The starting design was an antibody Fv set against the cyclin N-terminal domain of human Cyclin-F.

Target: QASQAVSKQQVFSVQKGLNDTMRYILIDWLVEVATMKDFTSLCLHLTVECVDRYLRRRLVPRYRLQLLGIACMVICTRFISKEILTIREAVWLTDNTYKYEDLVRMMGEIVSALEGKI

Starting design: VH: EVQLVQSGAEVKKPGESLKISCKGSGYSFTTYSIGWVRQMPGKGLEWMGDIFPKLSEITYSEKFKVQVTISADKSISTAYLQWSSLKASDTAMYYCARVTITGYFSDTYRYLYWGQGTLVTVSS VL: DIVMTQTPLSLSVTPGQPASISCRSSQSLLDSDGNTNLHWYLQKPGQSPQLLIYKASDRASGVPDRFSGSGSGTDFTLKISRVEAEDVGVYYCSQLTPSSGTFGQGTKVEIK

The two are predicted to dock like this:
């Protein structure tokens, strides 16, 4: 409980206009996606960790939260899952809220932000 | 496949109560808002209000705020539109529709999936 | 409240000819994220409405490219480059937020 409370505060230190409720809704949506696609709890856990690590490093407008979440999942399935989440599937899961190229760009930004510390 | 299936047509008399339903399937029901839209015979579309089921947050059009009650039952993935006392002027087609993105992520959102409509006829 | 005004309210078109529908909002539909909160729906006879164009110019999935949307701020246009029989119905522009929603009056498109 203490580590979760510290993690939440640290996640939002860079952010403007994001709050715990928005993160909660995003994570719940990612849980539903993982359940639908039969991804492991490890995959989901690493996805959420990826989201939180990115949020600690980069300002994210709320309109891009869902894009960030699904892009993290796309990346994480490629490292730990036998079956990947394709970019086309990810776009479709957002009801085409974002375009294919937006997702590709987001993936590149995630890798850049995290590979600098990985 | 995302689907919204509404309850069947209703024939009612003035003063009776009514609760019509919209069952969502093929998606995470609680994480997307459901809206209700009225279409009076021969008329255009009118927004009535939305519910965000995860938090039970409801927003009404000022026109409909005191005329109807919007609710949801998360356990059966169903949204409701309810009248305590119907009037003849409530005769209309009622659609439910699901948004593409939650209002927590954007102020600009749109209805992508629509129910088949529920015709409500109120006559003496 | 945002008022959405469509013109014309009725349009009779020879098959294969273009059609153009105008929508004007009482205030700018540009949101703080740079997205335009203007969407077009088609309601074919006897059917539920369906999303046609979103964010002024983006076609919904499965919508033919003879449909195009344009405009910004308060003035928007839906164009059908060559009207087909399946395009008959009522076209609505709209804006929707978590706290409000408004549809235009509708434009009925018929085949001559």
């Amino acid at each position: 409980q203490a580590s979760q409370a510290v993690s939440k505060q640290q996640v939002f230190s860079v952010q403007k206009g994001l709050n715990d409720t928005m993160r909660y809704i995003l994570i719940d949506w990612l849980v539903e996606v993982a359940t639908m696609k039969d991804f492991t709890s490890l995959c989901l856990h690493l996805t959420v960790e990826c989201v939180d690590r990115y949020l600690r490093r980069r300002l994210v407008p709320r309109y891009r939260l869902q894009l960030l979440g699904i892009a993290c999942m796309v990346i994480c399935t490629r490292f730990i899952s036998k079956e990947i989440l394709t970019i086309r599937e990810a776009v479709w899961l957002t009801d085409n809220t974002y375009k294919y190229e937006d997702l590709v760009r987001m993936m590149g930004e995630i890798v850049s932000a995290l590979e600098g510390k990985i | 496949e995302v689907q919204l299936v509404q309850s069947g047509a209703e024939v009612k008399k003035p003063g009776e109560s009514l609760k019509i339903s919209c069952k969502g399937s093929g998606y995470s029901f609680t994480t997307y808002s459901i809206g209700w839209v009225r279409q009076m015979p021969g008329k255009g579309l009118e927004w009535m209000g939305d519910i965000f089921p995860k938090l039970s947050e409801i927003t009404y059009s000022e026109k409909f705020k005191v005329q109807v009650t919007i609710s949801a039952d998360k356990s059966i993935s169903t949204a409701y539109l309810q009248w305590s006392s119907l009037k003849a002027s409530d005769t209309a087609m009622y659609y439910c529709a699901r948004v593409t993105i939650t209002g927590y992520f954007s102020d600009t959102y749109r209805y992508l999936y629509w129910g088949q409509g529920t015709l409500v006829t109120v006559s003496s | 409240d945002i008022v959405m005004t469509q013109t014309p309210l009725s349009l009779s078109v020879t098959p294969g000819q273009p059609a153009s529908i105008s929508c004007r909002s009482s205030q700018s539909l540009l949101d703080s994220d740079g997205n335009t909160n203007l969407h077009w729906y088609l309601q074919k006879p006897g059917q539920s409405p369906q999303l046609l164009i979103y964010k002024a110019s983006d076609r919904a999935s499965g919508v033919p490219d003879r449909f195009s949307g344009s405009g910004s701020g308060t003035d928007f246009t839906l164009k059908i480059s060559r009207v087909e029989a399946e395009d008959v119905g009522v076209y609505y522009c709209s804006q929707l937020t978590p706290s409000s929603g408004t549809f235009g009056q509708g434009t009925k498109v018929e085949i001559k």

All complexes were modeled, and all binding outcomes were predicted rather than measured. Numbering runs sequentially along each chain. Binder residues are marked HC (heavy chain) or LC (light chain), and unmarked residues belong to the target.

In CDR-H3, HC Phe105 lay against Met22, Ile25, Leu26, Leu65 and Gln66, a largely nonpolar helical patch. HC Phe52 and HC Tyr104 also covered Ile25, and HC Tyr32 hydrogen-bonded to Trp29. Salt bridges joined HC Lys54 to Asp28, HC Arg98 to Asp95, HC Asp107 to Arg62, and LC Asp58 to Lys99.

## Trial 1

The mutations were HC T31L + I101L + T102S. HC Thr31 in CDR-H1 had only grazed Trp29. In CDR-H3, HC Ile101 had brushed Gln66, Thr97 and Tyr98, and HC Thr102 had just reached Ile25. The predicted binding outcome, compared with the start, was a gain, and this variant became the current lead.

HC Leu31 packed against Asp28 and Trp29, and HC Leu101 against Trp29 and Gln66, while HC Ser102 made only light contact. Flanking the tryptophan ring with leucines plausibly buried more nonpolar surface, though no mutation was tested alone.

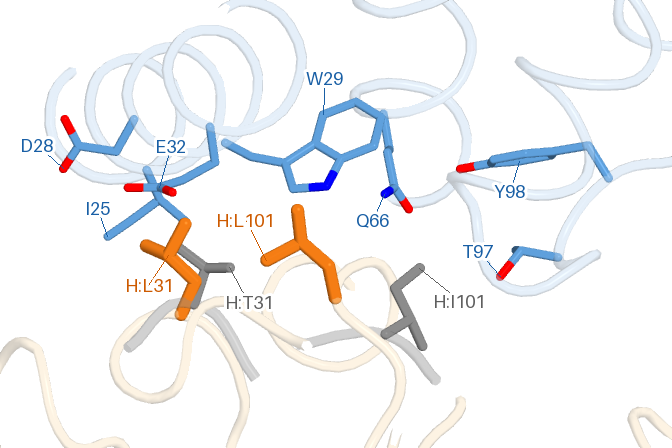
HC I101L and T31L near target Asp28, Trp29 and Gln66, with old side chains gray, new ones orange and target residues blue. In every panel, a dashed line is a polar contact in that particular model; the text counts only contacts that most of the models share.

## Trial 2

HC L31T + T100S + L101I reverted both leucines on Trp29 and trimmed HC Thr100, which had skimmed Asp95 and Thr97. Introducing them was predicted to lower binding relative to the current lead.

HC Thr31 hydrogen-bonded to Glu32 but left Trp29. HC Ser100 met Asp95, HC Ile101 still reached Trp29 and Gln66, and HC Asp107 lost its salt bridge. Thinner coverage of Trp29 may have contributed.

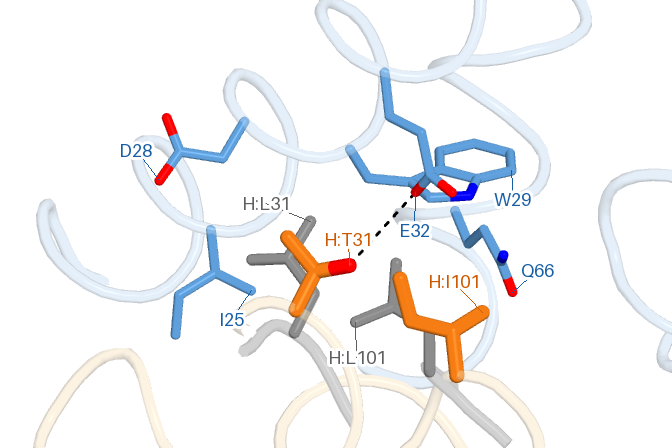
HC L31T and L101I with target Asp28, Trp29, Glu32 and Gln66.

## Trial 3

Before HC S28R + Y32H + D107E, HC Ser28 had rested on Glu32, HC Tyr32 had hydrogen-bonded to Trp29, and HC Asp107 had paired with Arg62. Note on this set: predicted binding went down.

HC Arg28 formed salt bridges with Asp28 and Glu32, but HC His32 only brushed Asp95, and HC Glu107 found no stable partner despite keeping the charge. The new ion pairs apparently did not repay what was lost, which included HC Phe105 packing against Ile25.

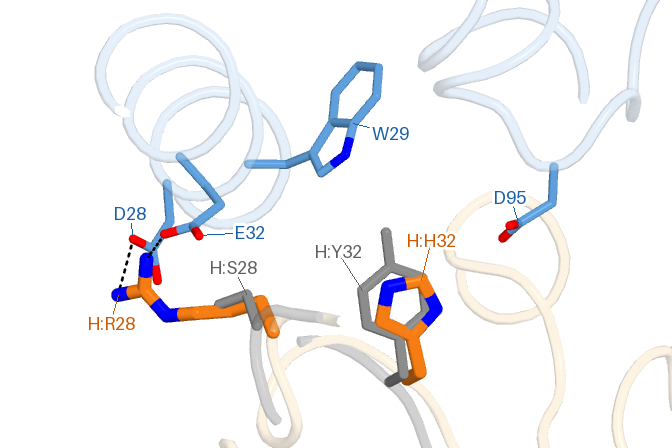
HC S28R and Y32H with target Asp28, Trp29, Glu32 and Asp95.

## Trial 4

HC L101P alone replaced the leucine lying against Trp29 and Gln66. The predicted outcome, set against the current lead, was a large loss of binding.

HC Pro101 missed Trp29 and scarcely reached Gln66 and Thr97. Farther along the loop, HC Tyr104 came off Ile25 and HC Phe105 came off Met22. Proline is short and restricts the backbone, so it probably both removed packing and shifted the loop's aromatic residues.

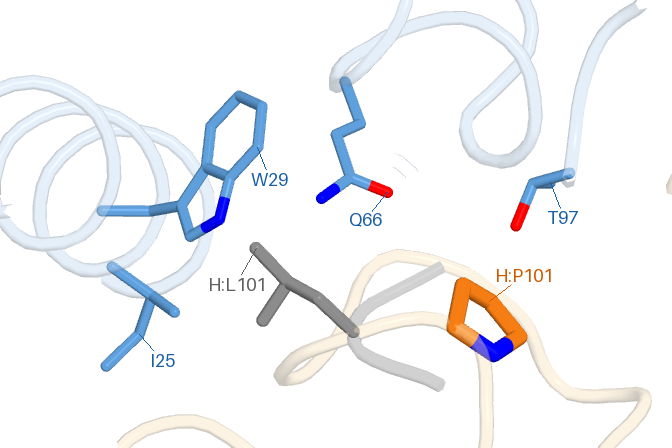
HC L101P with target Ile25, Trp29, Gln66 and Thr97.

## Trial 5

Next came HC L31T + S33H + S102T. HC Leu31 had covered Asp28 and Trp29, HC Ser33 had made no lasting contact, and HC Ser102 had grazed Gln66, Thr97 and Tyr98. Introducing these was predicted to leave binding about intact, and the current lead was kept.

HC Thr31 loosened on Trp29 and HC His33 stayed unengaged, but HC Thr102 settled against the residues serine had grazed, and HC Tyr32 packed onto Trp29. These shifts may have offset one another. Neither HC Leu31 nor the HC Asp107 salt bridge, also lost here, appeared indispensable.

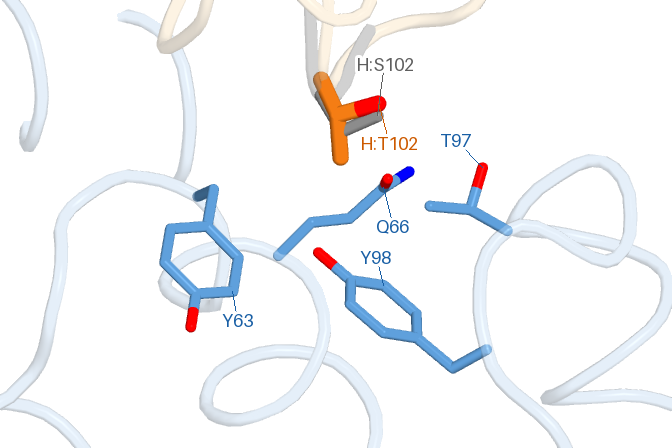
HC S102T with target Tyr63, Gln66, Thr97 and Tyr98.

## Trial 6

HC L31T + T100S + L101F changed both leucines flanking Trp29, along with the threonine lightly touching Asp95 and Thr97. Note on this combination: computed binding fell below that of the current lead.

HC Phe101 spread across Ile25, Leu26, Trp29 and Gln66, HC Ser100 met Asp95, and HC Thr31 turned to Glu32. HC Tyr32 lost its hydrogen bond to Trp29, and HC Asp107 its salt bridge. The bulkier ring may have gained its contacts by displacing its neighbors.

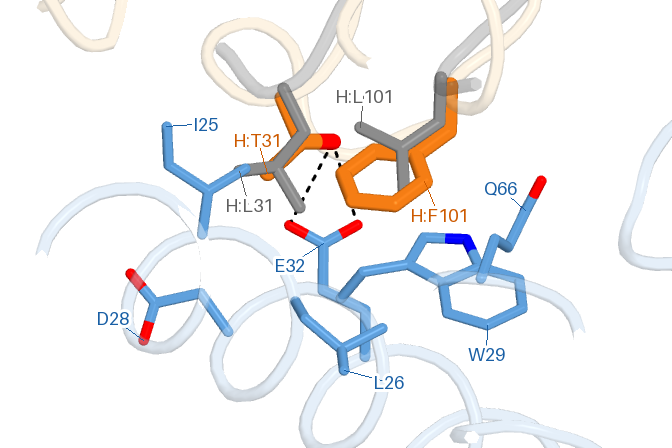
HC L101F and L31T with target Ile25, Leu26, Trp29, Glu32 and Gln66.

## Trial 7

The mutations were HC L55Q + R98N + Y113K. HC Leu55 had grazed Thr21, HC Arg98 had formed a salt bridge with Asp95, and HC Tyr113 had brushed that same aspartate. The modeled binding outcome against the current lead was a loss.

HC Gln55 packed against Thr21, but neither HC Asn98 nor HC Lys113 held the target. Removing the charge partner of Asp95 was a likely cost, although the HC Tyr32 bond to Trp29 also disappeared.

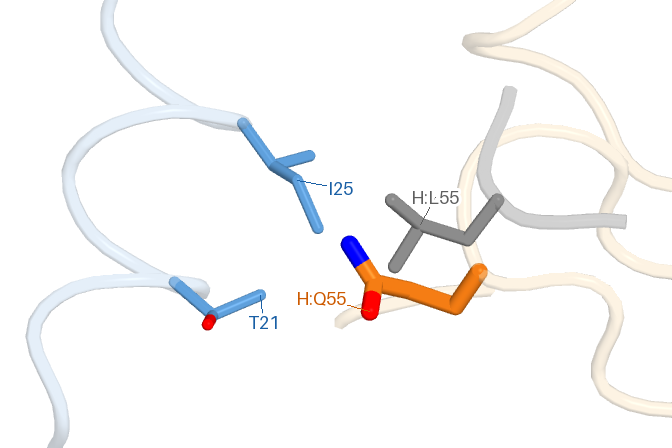
HC L55Q with target Thr21 and Ile25.

## Trial 8

In HC T100A + HC Y109Q + LC P98K, only the old threonine had touched the target, lightly, at Asp95 and Thr97; the other two had no steady contact. Introducing the set was predicted to raise binding, and all three were carried into the current lead.

HC Ala100 packed against Asp95, while HC Gln109 remained free. HC Arg110 and LC Lys55 gained hydrogen bonds to the backbones of Asp95 and Thr97, respectively, suggesting a closer fit to this target loop. LC Lys98 sat near the like-charged Arg62, so it may have been tolerated rather than helpful.

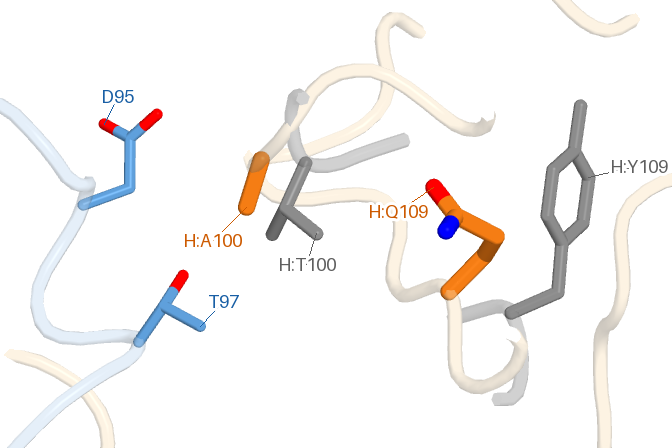
HC T100A and Y109Q with target Asp95 and Thr97.

## Trial 9

Before HC L31T + Y32R + L101R, HC Leu31 had lain on Asp28 and Trp29, HC Tyr32 had skimmed Trp29, Glu32 and Asp95, and HC Leu101 had rested on Gln66 and Thr97. Note on these mutations: predicted binding went down sharply.

HC Arg32 paired with Glu32, and HC Arg101 paired with Asp95 and reached Trp92. However, HC Thr31 kept only Asp28, and HC Phe105 left Met22. Charged groups are costly to strip of water, and the new salt bridges probably could not replace the nonpolar packing.

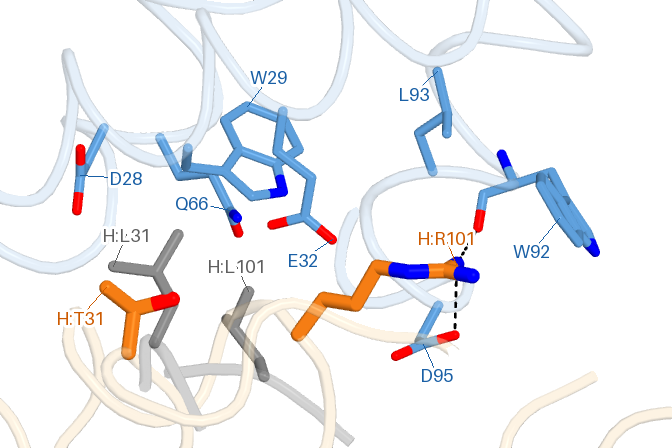
HC L101R and L31T with target Asp28, Trp29, Gln66, Trp92 and Asp95.

## Trial 10

HC A100P replaced the alanine sitting against Asp95. The predicted binding outcome relative to the current lead was a slight gain, and the proline was carried forward.

HC Pro100 kept the Asp95 contact, HC Leu31 extended to Ile25, and HC Arg110 added a hydrogen bond to Thr97. Proline may have steadied a suitable loop shape here, in contrast to its effect one position later.

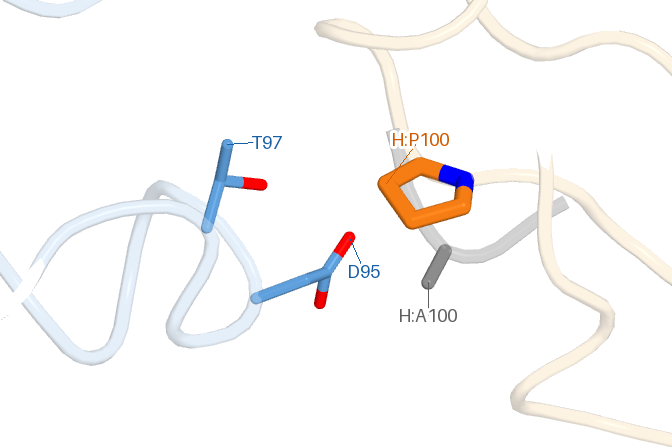
HC A100P with target Asp95 and Thr97.

## Trial 11

HC L31W + Y32R + R110E replaced the leucine on Ile25, Asp28 and Trp29, the tyrosine bonded to Trp29, and the arginine bonded to Thr97 and the Asp95 backbone. Introducing them was predicted to lower binding greatly.

HC Trp31 kept the leucine's contacts and hydrogen-bonded to Glu32, while HC Arg32 turned to Leu93 and Asp95. HC Glu110 held nothing, and HC Pro100 left Asp95. An acid probably suited the neighborhood of Asp95 poorly, though HC Y32R, shared with trial 9, was also a suspect.

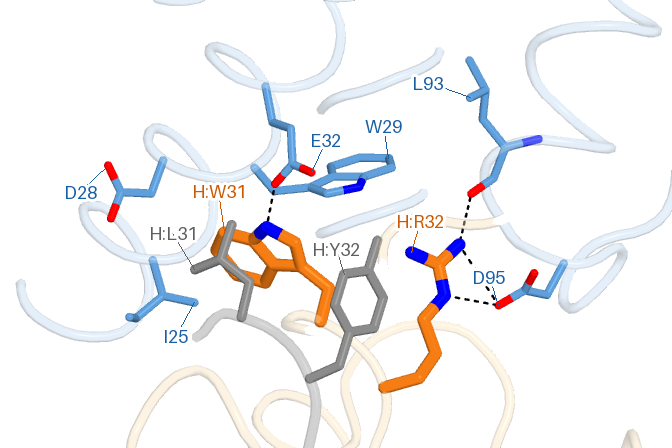
HC L31W and Y32R with target Trp29, Glu32, Leu93 and Asp95.

## Trial 12

LC T97S altered a CDR-L3 residue with no lasting target contact. Note on this mutation: expected binding stayed about put, and the current lead was retained.

LC Ser97 was equally unengaged, so losing a methyl group likely mattered little. Elsewhere, LC Asp33 gained a salt bridge to Arg62 as LC Asp58 lost its own to Lys99.

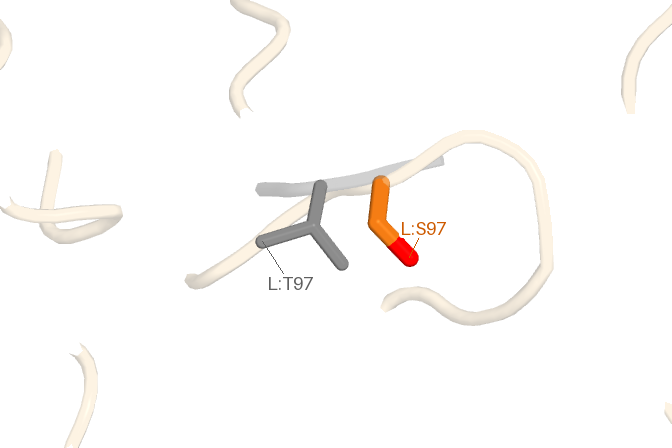
LC T97S, with no target residue near enough to draw.

## Trial 13

The mutations were HC Y32F + HC F105Q + LC K55Y. HC Tyr32 had bonded to Trp29, HC Phe105 had covered the nonpolar helical patch, and LC Lys55 had bonded to the Thr97 backbone. The computed binding outcome, with the current lead as reference, was a loss.

HC Gln105 retained only Leu65. HC Phe32, lacking the hydroxyl, lost the Trp29 bond, and LC Tyr55 moved onto Tyr63. A polar amide was probably a poor substitute for the ring, though its share of the loss was not isolated.

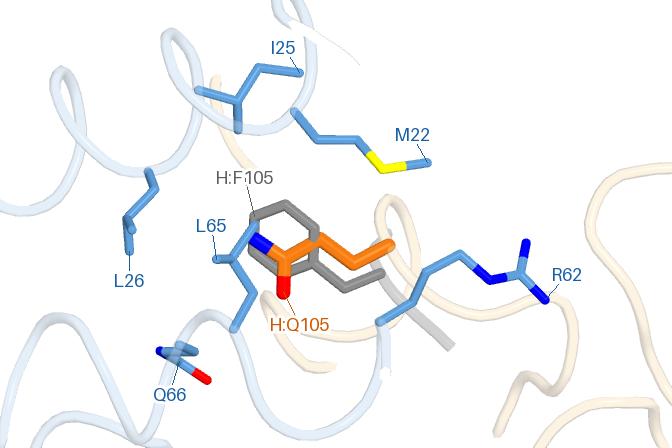
HC F105Q with target Met22, Ile25, Leu26, Leu65 and Gln66.

## Trial 14

HC K54V removed a CDR-H2 lysine that had lain along Tyr24 and Ile25 and paired with Asp28. Introducing it was predicted to leave binding essentially intact, and it was not adopted.

HC Val54 kept only Ile25, while HC Tyr32 gained a bond to Glu32 and HC Leu55 met Thr21. The salt bridge seemed either to contribute little or to be readily compensated.

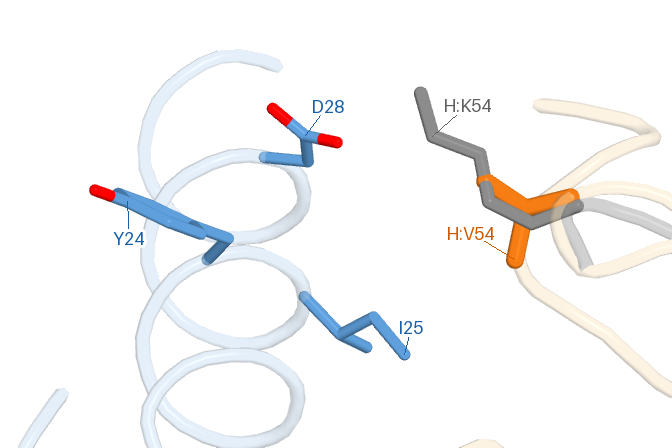
HC K54V with target Tyr24, Ile25 and Asp28.

## The resulting design

The best design came from trial 10 and carried HC T31L + T100P + I101L + T102S + Y109Q with LC P98K. It was predicted to bind far better than the start, with a confidently modeled interface.

Final design: VH: EVQLVQSGAEVKKPGESLKISCKGSGYSFTLYSIGWVRQMPGKGLEWMGDIFPKLSEITYSEKFKVQVTISADKSISTAYLQWSSLKASDTAMYYCARVPLSGYFSDTQRYLYWGQGTLVTVSS VL: DIVMTQTPLSLSVTPGQPASISCRSSQSLLDSDGNTNLHWYLQKPGQSPQLLIYKASDRASGVPDRFSGSGSGTDFTLKISRVEAEDVGVYYCSQLTKSSGTFGQGTKVEIK

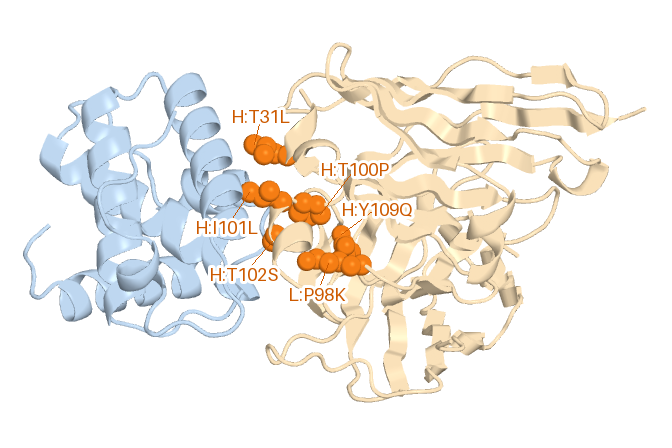
The final complex, with the target pale blue, the binder pale orange and side chains that differ from the start as orange spheres.

The predictions favored nonpolar coverage of the target's helices: phenylalanine at HC 105 over Met22, Ile25, Leu26 and Leu65, leucines at HC 101 and, less strictly, HC 31 around Trp29, and a hydrogen-bonding tyrosine at HC 32. Along the target's Asp95 to Thr97 loop, they favored compact alanine or proline at HC 100, a positive partner at HC 98, and hydrogen-bond donors such as HC Arg110 and LC Lys55. HC 54 and LC 97 tolerated the substitutions tried.

The clearest thing to avoid was proline at HC 101. Evidence from combined mutations also weighed against arginine or phenylalanine there, replacing HC Tyr32, a polar residue at HC 105, and an acid at HC 110. Designs that added arginine salt bridges while giving up existing packing consistently fared worse in the predictions.